# Nanobody substitutions against a bacterial DUF4326 domain-containing protein

Target, a bacterial DUF4326 domain-containing protein: MPGYPVRIQRKRTKGWKMPPNTIYVGRPSKWGNPYKTGDKACDARCYRKELEWYLDKNSVISKKHEQILAGLKKLKGKNLACWCPLDSPCHADILLEIANRG

Starting nanobody, numbered sequentially along the chain: QVQLVESGGGLVQAGDSLRVSCAGSGFTGSVRFMGWFRQAPGKEREFVASIDRRGDTDYADSVRGRFTISRDNAESMMYLQMNSLKPEDTAVYYCAALVDDDDDEDSLGGSWYWGQGTQVTVSS

The two are predicted to dock like this:
């Protein structure tokens, strides 16, 4: 029974409810993508580069490395929700990938 | 208090070059991203060019090959060299920066800061 977590599009429609085992990762949560370039692919690309930079313990020392790593453990196995349409680039896909690695 | 101040805008002819500058001050955290955005009358603000903390640059397709972003960290300056200017490049050009929030240690969030803009007008 595959239990791989998925990206969920949060919706404004009447009666919509957050599914169980789901964490909202959009703004203003701590996982929100701060990049607002007007280009969703660029926003997602910038988010990935920074997340990977914080996770690379061989790069420039980052005070956030351990904090980000601990936070990703809390995302493991959880669906991740954001407002982005499922056919658009979204930072939630990046979080889903990285949090469920290994 | 974070401040970004653009300068160097002006009126030029199509085909000319122009260099705009952004002076930054008052940063209270690491600057993660600096960029240029522009807004023509009646249009939404659009991305032009960016440079991240590693020095990696990115450009909108409409300016790639004609515009070059650069940064002088020692003087807290960012530049946009605009070559082969076209009338459609006419806009107010804004400098922007995304800066880390030190008071939110387990967040990837940050704060955006914007300059007041400098007018670039390209006549045919």
């Amino acid at each position: 029974m595959p239990g791989y977590p998925v990206r969920i599009q949060r919706k404004r429609t009447k009666g919509w409810k957050m599914p169980p085992n789901t964490i909202y990762v959009g703004r203003p949560s701590k996982w929100g993508n701060p990049y607002k370039t007007g280009d969703k692919a660029c926003d997602a690309r910038c988010y990935r580069k920074e997340l990977e930079w914080y996770l690379d313990k061989n790069s420039v020392i980052s005070k956030k490395h351990e904090q980000i790593l601990a936070g990703l453990k809390k995302l493991k196995g959880k669906n991740l929700a954001c407002w982005c349409p499922l056919d658009s680039p979204c930072h939630a896909d990046i979080l889903l990938e990285i949090a469920n690695r290994g | 208090q974070v401040q970004l101040v653009e300068s160097g805008g002006g009126l030029v002819q199509a085909g000319d070059s122009l260099r705009v500058s952004c002076a930054g001050s008052g940063f209270t955290g690491s600057v993660r991203f600096m960029g240029w955005f522009r807004q023509a009358p009646g249009k939404e603000r659009e991305f032009v060019a960016s440079i991240d903390r590693r020095g990696d640059t990115d450009y909108a397709d409409s300016v790639r090959g004609r515009f070059t972003i650069s940064r002088d960290n020692a003087e807290s300056m960012m530049y946009l060299q605009m070559n082969s200017l076209k009338p459609e490049d006419t806009a107010v050009y804004y400098c922007a920066a995304l800066v880390d929030d030190d008071d939110d240690e387990d967040s990837l969030g940050g704060s955006w800061y914007w300059g007041q803009g400098t007018q670039v007008t390209v006549s045919s």

All structures and binding effects described here are computed predictions, not measurements.

## Round 1: E105Y

With E105Y in CDR3, the binder is predicted to outbind the starting design. The glutamate's hydrogen bond to target Q67 gives way to tyrosine packing against target I61, K63 and K64, whose aliphatic carbons plausibly suit a ring. Binder D100 gains a hydrogen bond to target Y54, and the D104 backbone bonds to target K64, although binder L108 leaves target W31. This variant becomes the current lead.

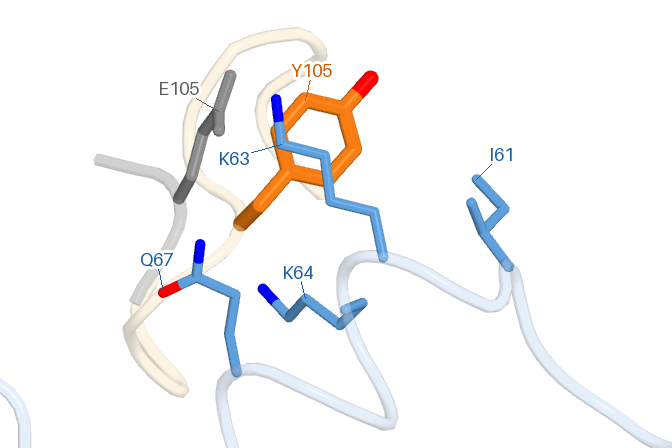
E105Y with target I61, K63, K64 and Q67, showing the old side chain in gray, the new in orange and target residues in blue. Each close-up shows one of several predicted models, with close polar atoms joined by dashes; the text goes by what most predictions agree on, which may be fewer bonds.

## Round 2: D56L + D100N + S107N

The D56L + D100N + S107N form is modelled to perform on a par with the current lead. In CDR2, position 56 gives up a marginal contact with target K49. In CDR3, N100 loses the hydrogen bond to target Y54, while N107 leaves target K30 but keeps its backbone bond to K64. Gains elsewhere, including a salt bridge from binder D58 to target K49, may compensate. The set is not retained.

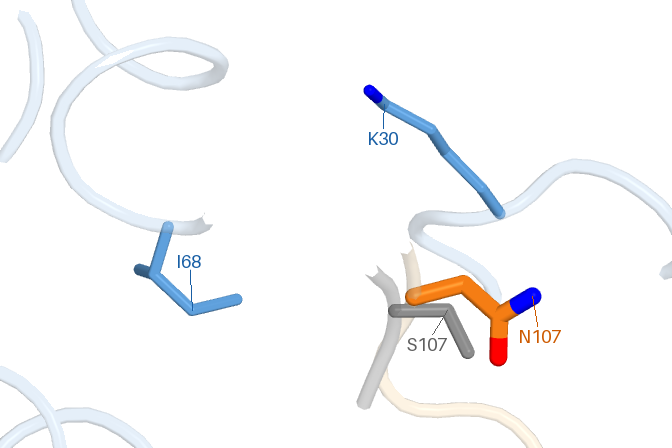
S107N with target K30 and I68.

## Round 3: D106T

Applied to the current lead, D106T is predicted to be binding-neutral. This CDR3 aspartate rests against target Q67, whereas threonine only grazes K30 and Q67. Neither that packing nor the negative charge appears essential, and the lead keeps D106.

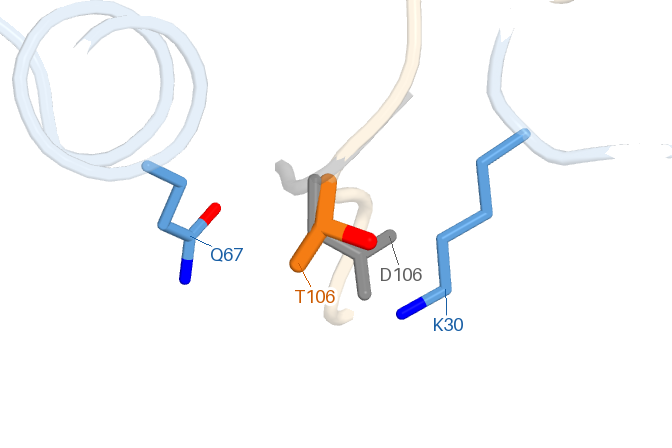
D106T with target K30 and Q67.

## Round 4: D58G

Following D58G, computed affinity stays at the level of the current lead. Glycine removes a CDR2 salt bridge to target R45, and binder W112 loses contact with target Y35. The ion pair may contribute little, as is common where water competes for the charges. D58 is kept.

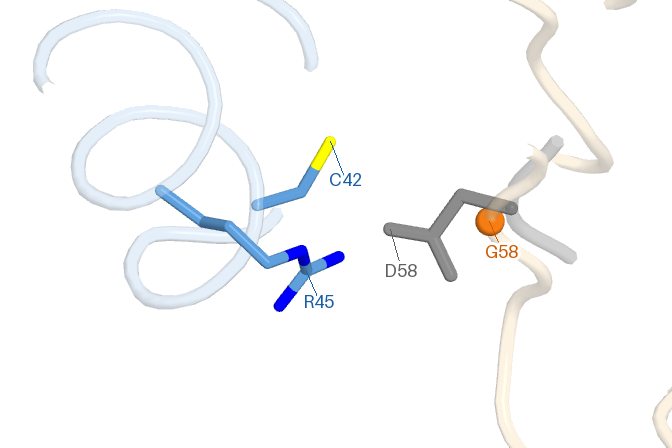
D58G with target C42 and R45.

## Round 5: R53Y

The R53Y variant's predicted engagement with the target fades. The CDR2 arginine forms a salt bridge with target E50, lies against W53 and donates a hydrogen bond to Y54. Tyrosine preserves only the W53 contact, and binder F33 separates from target C46. A ring apparently cannot replace arginine's polar interactions, so R53 stays.

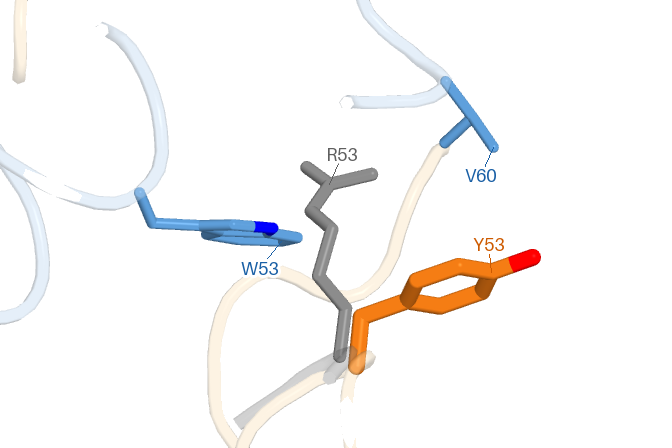
R53Y with target W53 and V60, the earlier binder superimposed on the new pose.

## Round 6: L98M

L98M is expected to leave the binder just as able to bind the target. Leucine and methionine at this CDR3 position both sit against target P34 and Y35, suggesting that either medium-sized nonpolar side chain can cover the patch. The current lead is unchanged.

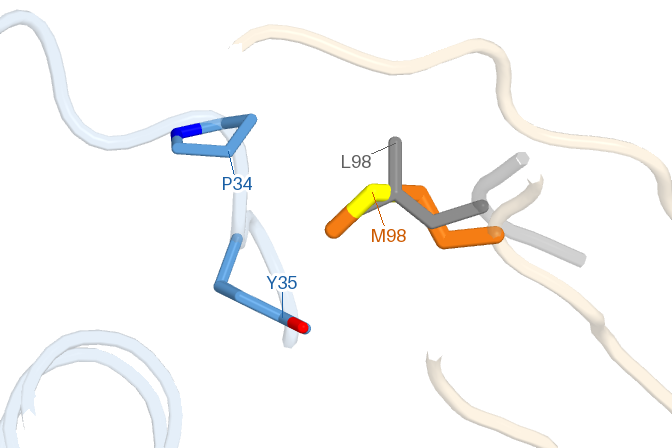
L98M with target P34 and Y35.

## Round 7: D104Y

With D104Y included, the binder is predicted to track the current lead closely. D104, in CDR3, reaches target K64 through a backbone hydrogen bond, which dwindles to a glancing contact in the variant. The added ring finds no steady partner, and the substitution is not adopted.

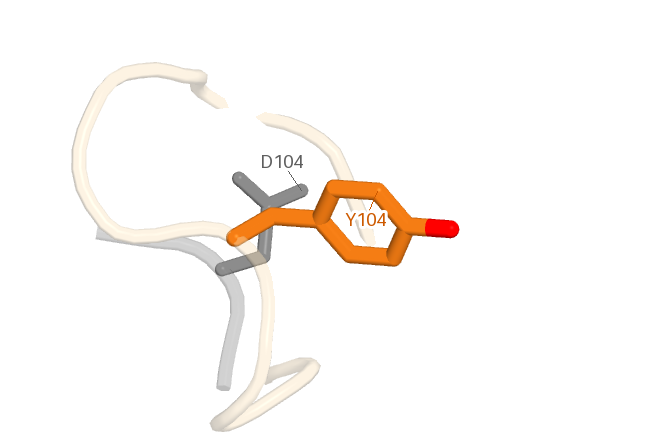
D104Y, with no target residue near enough to be drawn.

## Round 8: D52F + D100E

Against the target, the D52F + D100E form is modelled to perform better than the current lead. In CDR2, D52 only brushes target K49, whereas phenylalanine covers C46 and K49. In CDR3, the longer E100 keeps the hydrogen bond to target Y54, adds packing there and reaches K64 for a salt bridge. Binder R54 also pairs with target D56. Added nonpolar contact and charge pairing could each help, and their effects are not separated. Both substitutions are carried forward.

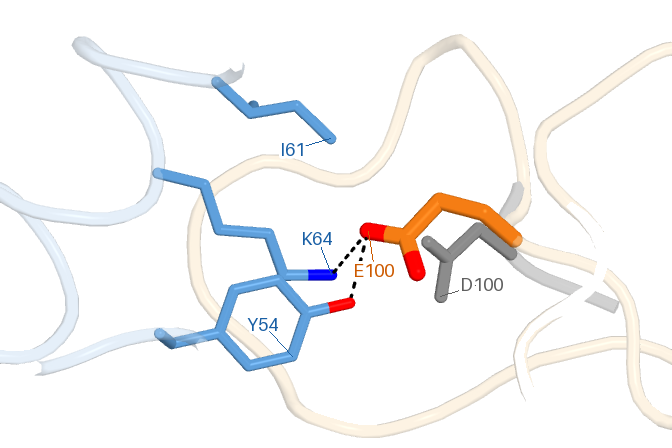
D100E with target Y54, I61 and K64.

## Round 9: R54F

Applied to the current lead, R54F is predicted to disfavor binding. Phenylalanine maintains this CDR2 position's contact with target W53 but cannot form the salt bridge to target D56. The neighboring binder R53 also loses its hydrogen bond to target Y54, so part of the cost may come from a rigid ring disturbing the loop. The substitution is dropped.

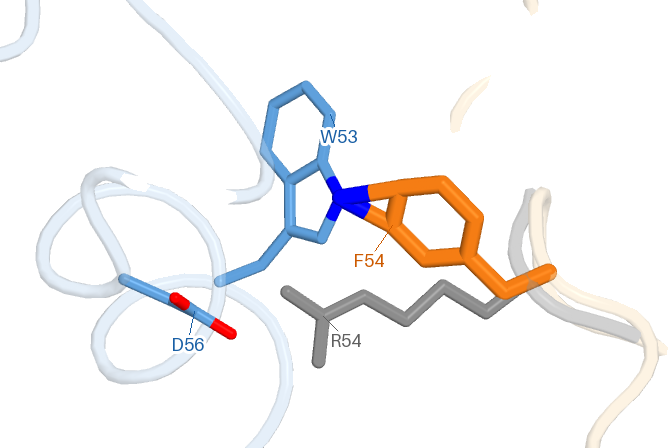
R54F with target W53 and D56.

## Round 10: F33L + Y59R

Following F33L + Y59R, computed affinity decreases relative to the current lead. F33, in CDR1, spans target Y35 and C46, while the smaller leucine reaches only Y35. In CDR2, Y59 skims target R45, and its replacement has no lasting contact. Reduced packing or a positive charge near R45 could be responsible, despite new contacts from binder R32 to target Y54 and binder L108 to target L51. Neither substitution is kept.

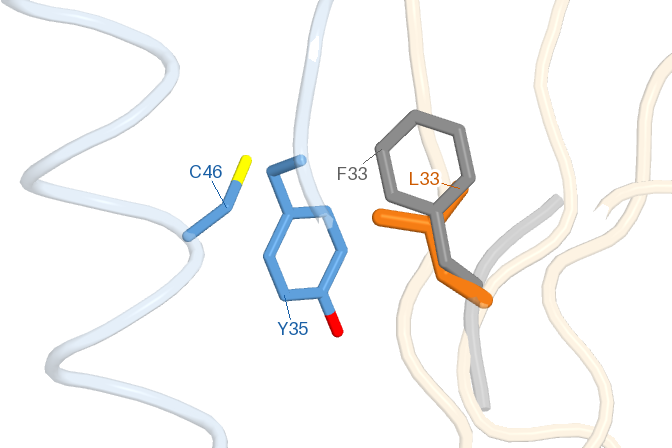
F33L with target Y35 and C46.

## Round 11: S107E

The S107E variant's engagement with the target is expected to weaken. Glutamate still lies against target K30, but the backbone hydrogen bonds from binder positions 107 and 104 to target K64 disappear, as does binder E100's packing against target Y54. Although an acid beside a lysine looks attractive, it seems to unsettle this stretch of CDR3. S107 remains.

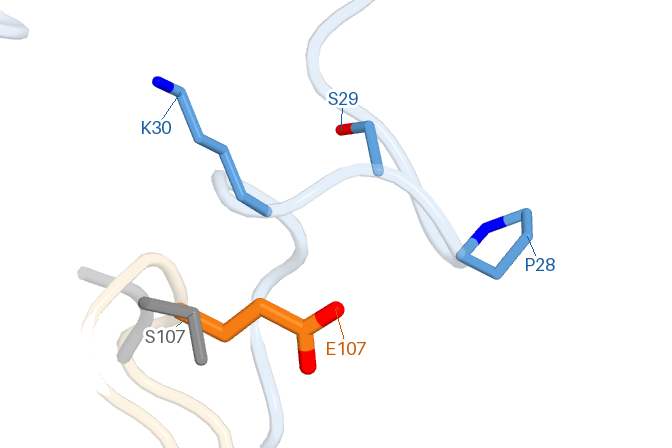
S107E with target P28, S29 and K30.

## Round 12: W112F

W112F is predicted to leave the binder better able to bind the target. The CDR3 tryptophan contacts target Y35 and hydrogen-bonds to the P34 backbone. Phenylalanine forfeits that bond but settles along Y35, K36 and T37, suggesting a closer fit for the smaller ring. Binder F37 and F52 gain contacts with target C42 and E50, respectively.

There are apparent costs: binder R53 loses its salt bridge to target E50, binder E100 leaves target Y54, and binder R32 approaches the like-charged target K64. The variant nevertheless becomes the current lead.

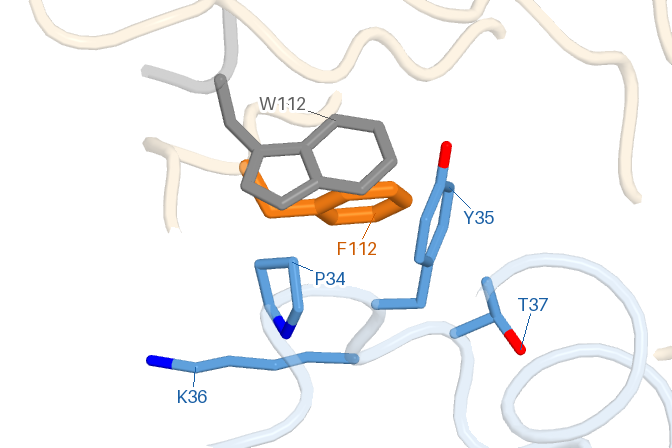
W112F with target P34, Y35, K36 and T37.

## Round 13: F52M + Y105E

With F52M + Y105E included, the binder is expected to underperform the current lead. Methionine retains target K49 and E50 but misses C46. The restored glutamate at 105 exchanges tyrosine's packing against target K63 for faint contacts with K63, K64 and Q67. Both changes remove a ring, and the result agrees with round 1, though neither can be singled out. F52 and Y105 stay.

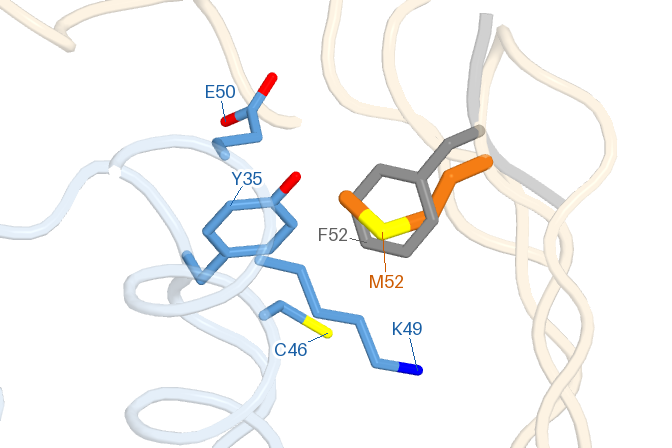
F52M with target Y35, C46, K49 and E50.

## Round 14: F33W + R54S + G109E

The F33W + R54S + G109E form is modelled to outperform the current lead. W33 presents a larger ring to the same target residues, Y35 and C46. S54 preserves the contact with target W53, the only one R54 still makes in this lead. In CDR3, G109 passes lightly by target K30, P34 and K64, whereas glutamate fits against S29 and G32 and hydrogen-bonds to the S29 backbone. Binder L108 also trades target L51 for W31. Position 109 shows the clearest contact change, but the gain belongs to the set, which is carried forward whole.

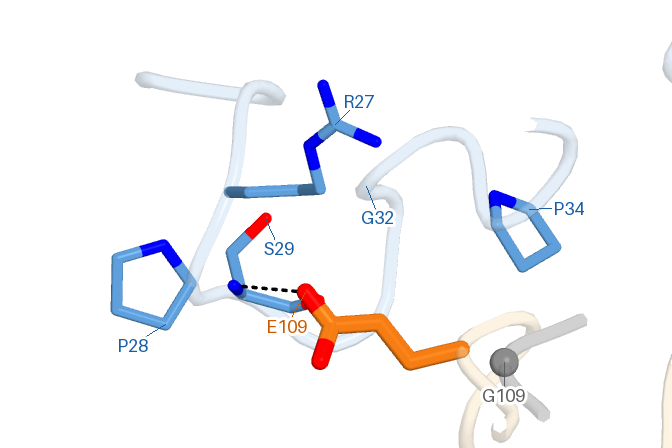
G109E with target R27, P28, S29, G32 and P34.

## Round 15: D106I + E109W

Applied to the current lead, D106I + E109W is computed to disfavor binding. Isoleucine contacts target Q67 and I68, but the backbone hydrogen bond to Q67 is lost. Tryptophan spreads over target R27, G32, N33 and P34 without the bond to S29, and binder Y105 leaves target K63. Broader packing apparently fails to repay these losses, and the pair is discarded.

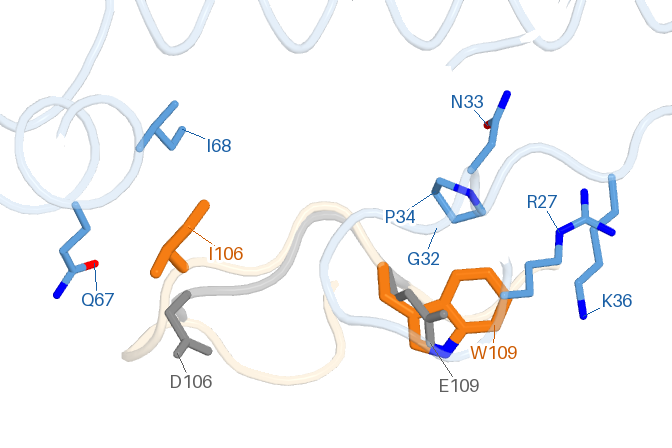
D106I + E109W with target R27, G32, N33, P34, K36, Q67 and I68.

## Round 16: L108K

Following L108K, predicted affinity falls below that of the current lead. This CDR3 leucine nestles among target W31, Y47, Y54 and I68 and forms a backbone-to-backbone hydrogen bond with K30. Lysine contacts only K30 and I68 and lacks that bond, while binder E109 detaches from target S29. A charged amine is probably unwelcome in so nonpolar a pocket, and a new salt bridge from binder D56 to target K49 does not offset the loss. L108 is retained.

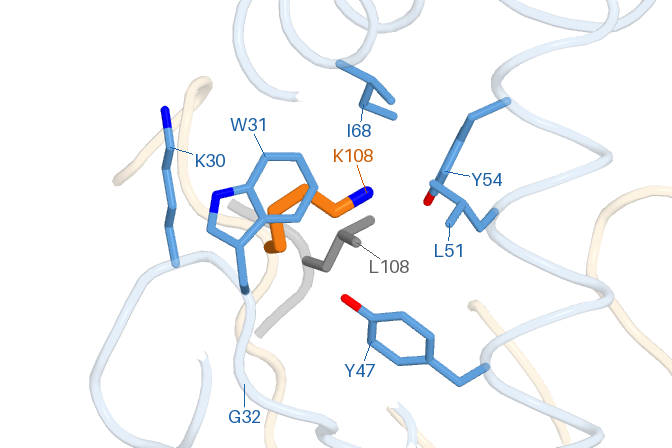
L108K with target K30, W31, G32, Y47, L51, Y54 and I68.

## Round 17: R32K + F52Y + S107W

The R32K + F52Y + S107W variant's modelled engagement with the target fades. In CDR1, K32 keeps the salt bridge to target E50 and avoids the close approach to K64. Y52 holds target C46 and K49 but loses E50. W107 still touches target K30, yet its position's hydrogen bonds to K30 and K64 vanish, and binder Y105, D106 and E109 each lose contacts. The CDR3 disruption echoes round 11, making S107W a plausible but unproven cause. The current lead stands.

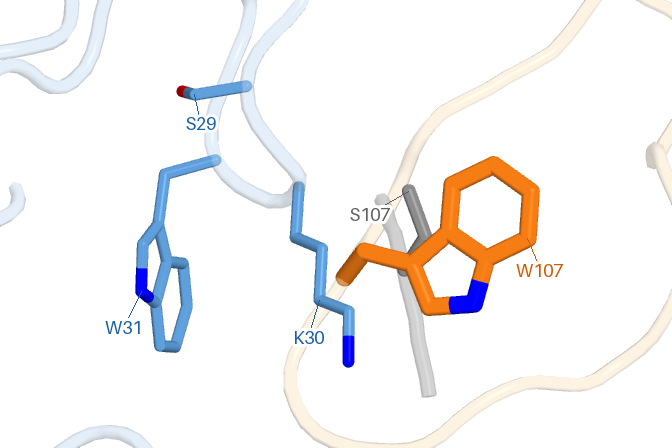
S107W with target S29, K30 and W31.

## Round 18: R53K

R53K is expected to leave the binder less able to bind the target. Arginine lies against target W53 and I61 and hydrogen-bonds to Y54, while lysine holds no stable contact. Since charge is conserved, the site seems to depend on the flat, hydrogen-bonding guanidinium group. R53 is kept.

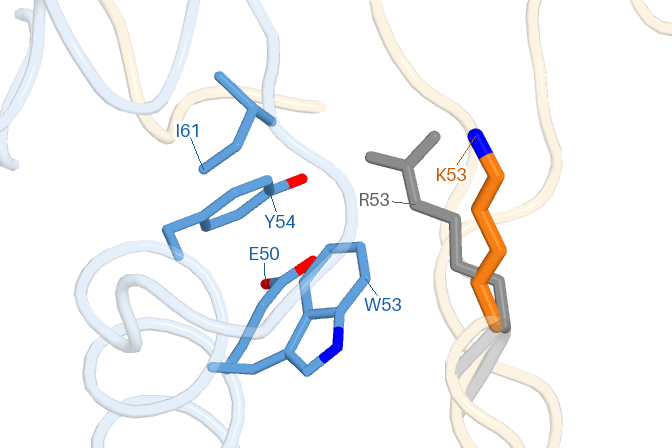
R53K with target E50, W53, Y54 and I61.

## F33W + D52F + R54S + D100E + E105Y + G109E + W112F

The best design overall is the lead from round 14. It is predicted to bind far better than the starting nanobody, and its interface is modelled with confidence.

Final nanobody: QVQLVESGGGLVQAGDSLRVSCAGSGFTGSVRWMGWFRQAPGKEREFVASIFRSGDTDYADSVRGRFTISRDNAESMMYLQMNSLKPEDTAVYYCAALVEDDDDYDSLEGSFYWGQGTQVTVSS

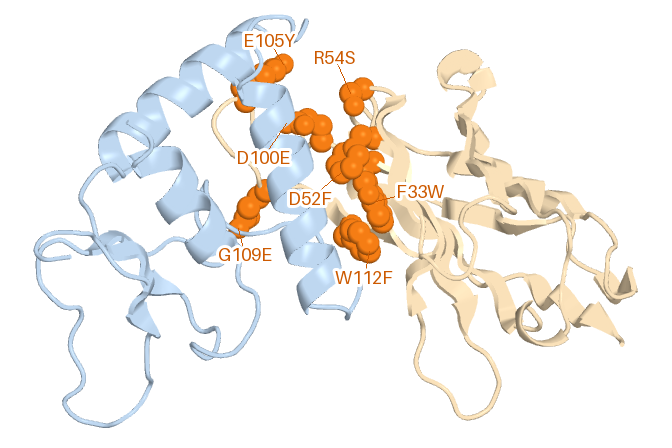
The whole final complex, with the target in pale blue, the binder in pale orange and side chains that differ from the start as orange spheres.

The predictions favor a binder that holds L108 in the nonpolar pocket of target W31, Y47, Y54 and I68, with R53 against target W53, Y54 and I61. Aromatic side chains extend the interface: binder F112 along target Y35 to T37, and binder Y105 against target K63. Binder W33 and F52 near target C46 also appear suitable, though they are supported only in combinations. The same caution applies to the glutamates at binder 100 and 109, which meet target K64 and the S29 backbone. Binder position 107 appears to need a compact, neutral side chain that preserves its backbone bond to target K64.

Binder positions 58, 98, 104 and 106 tolerate the single substitutions tried. The predictions argue against lysine at 108, lysine or tyrosine at 53, phenylalanine at 54 and glutamate at 107. Less directly, they also discourage removing the rings at 33 and 52, or adding bulk at 107 and 109 at the expense of CDR3 hydrogen bonds.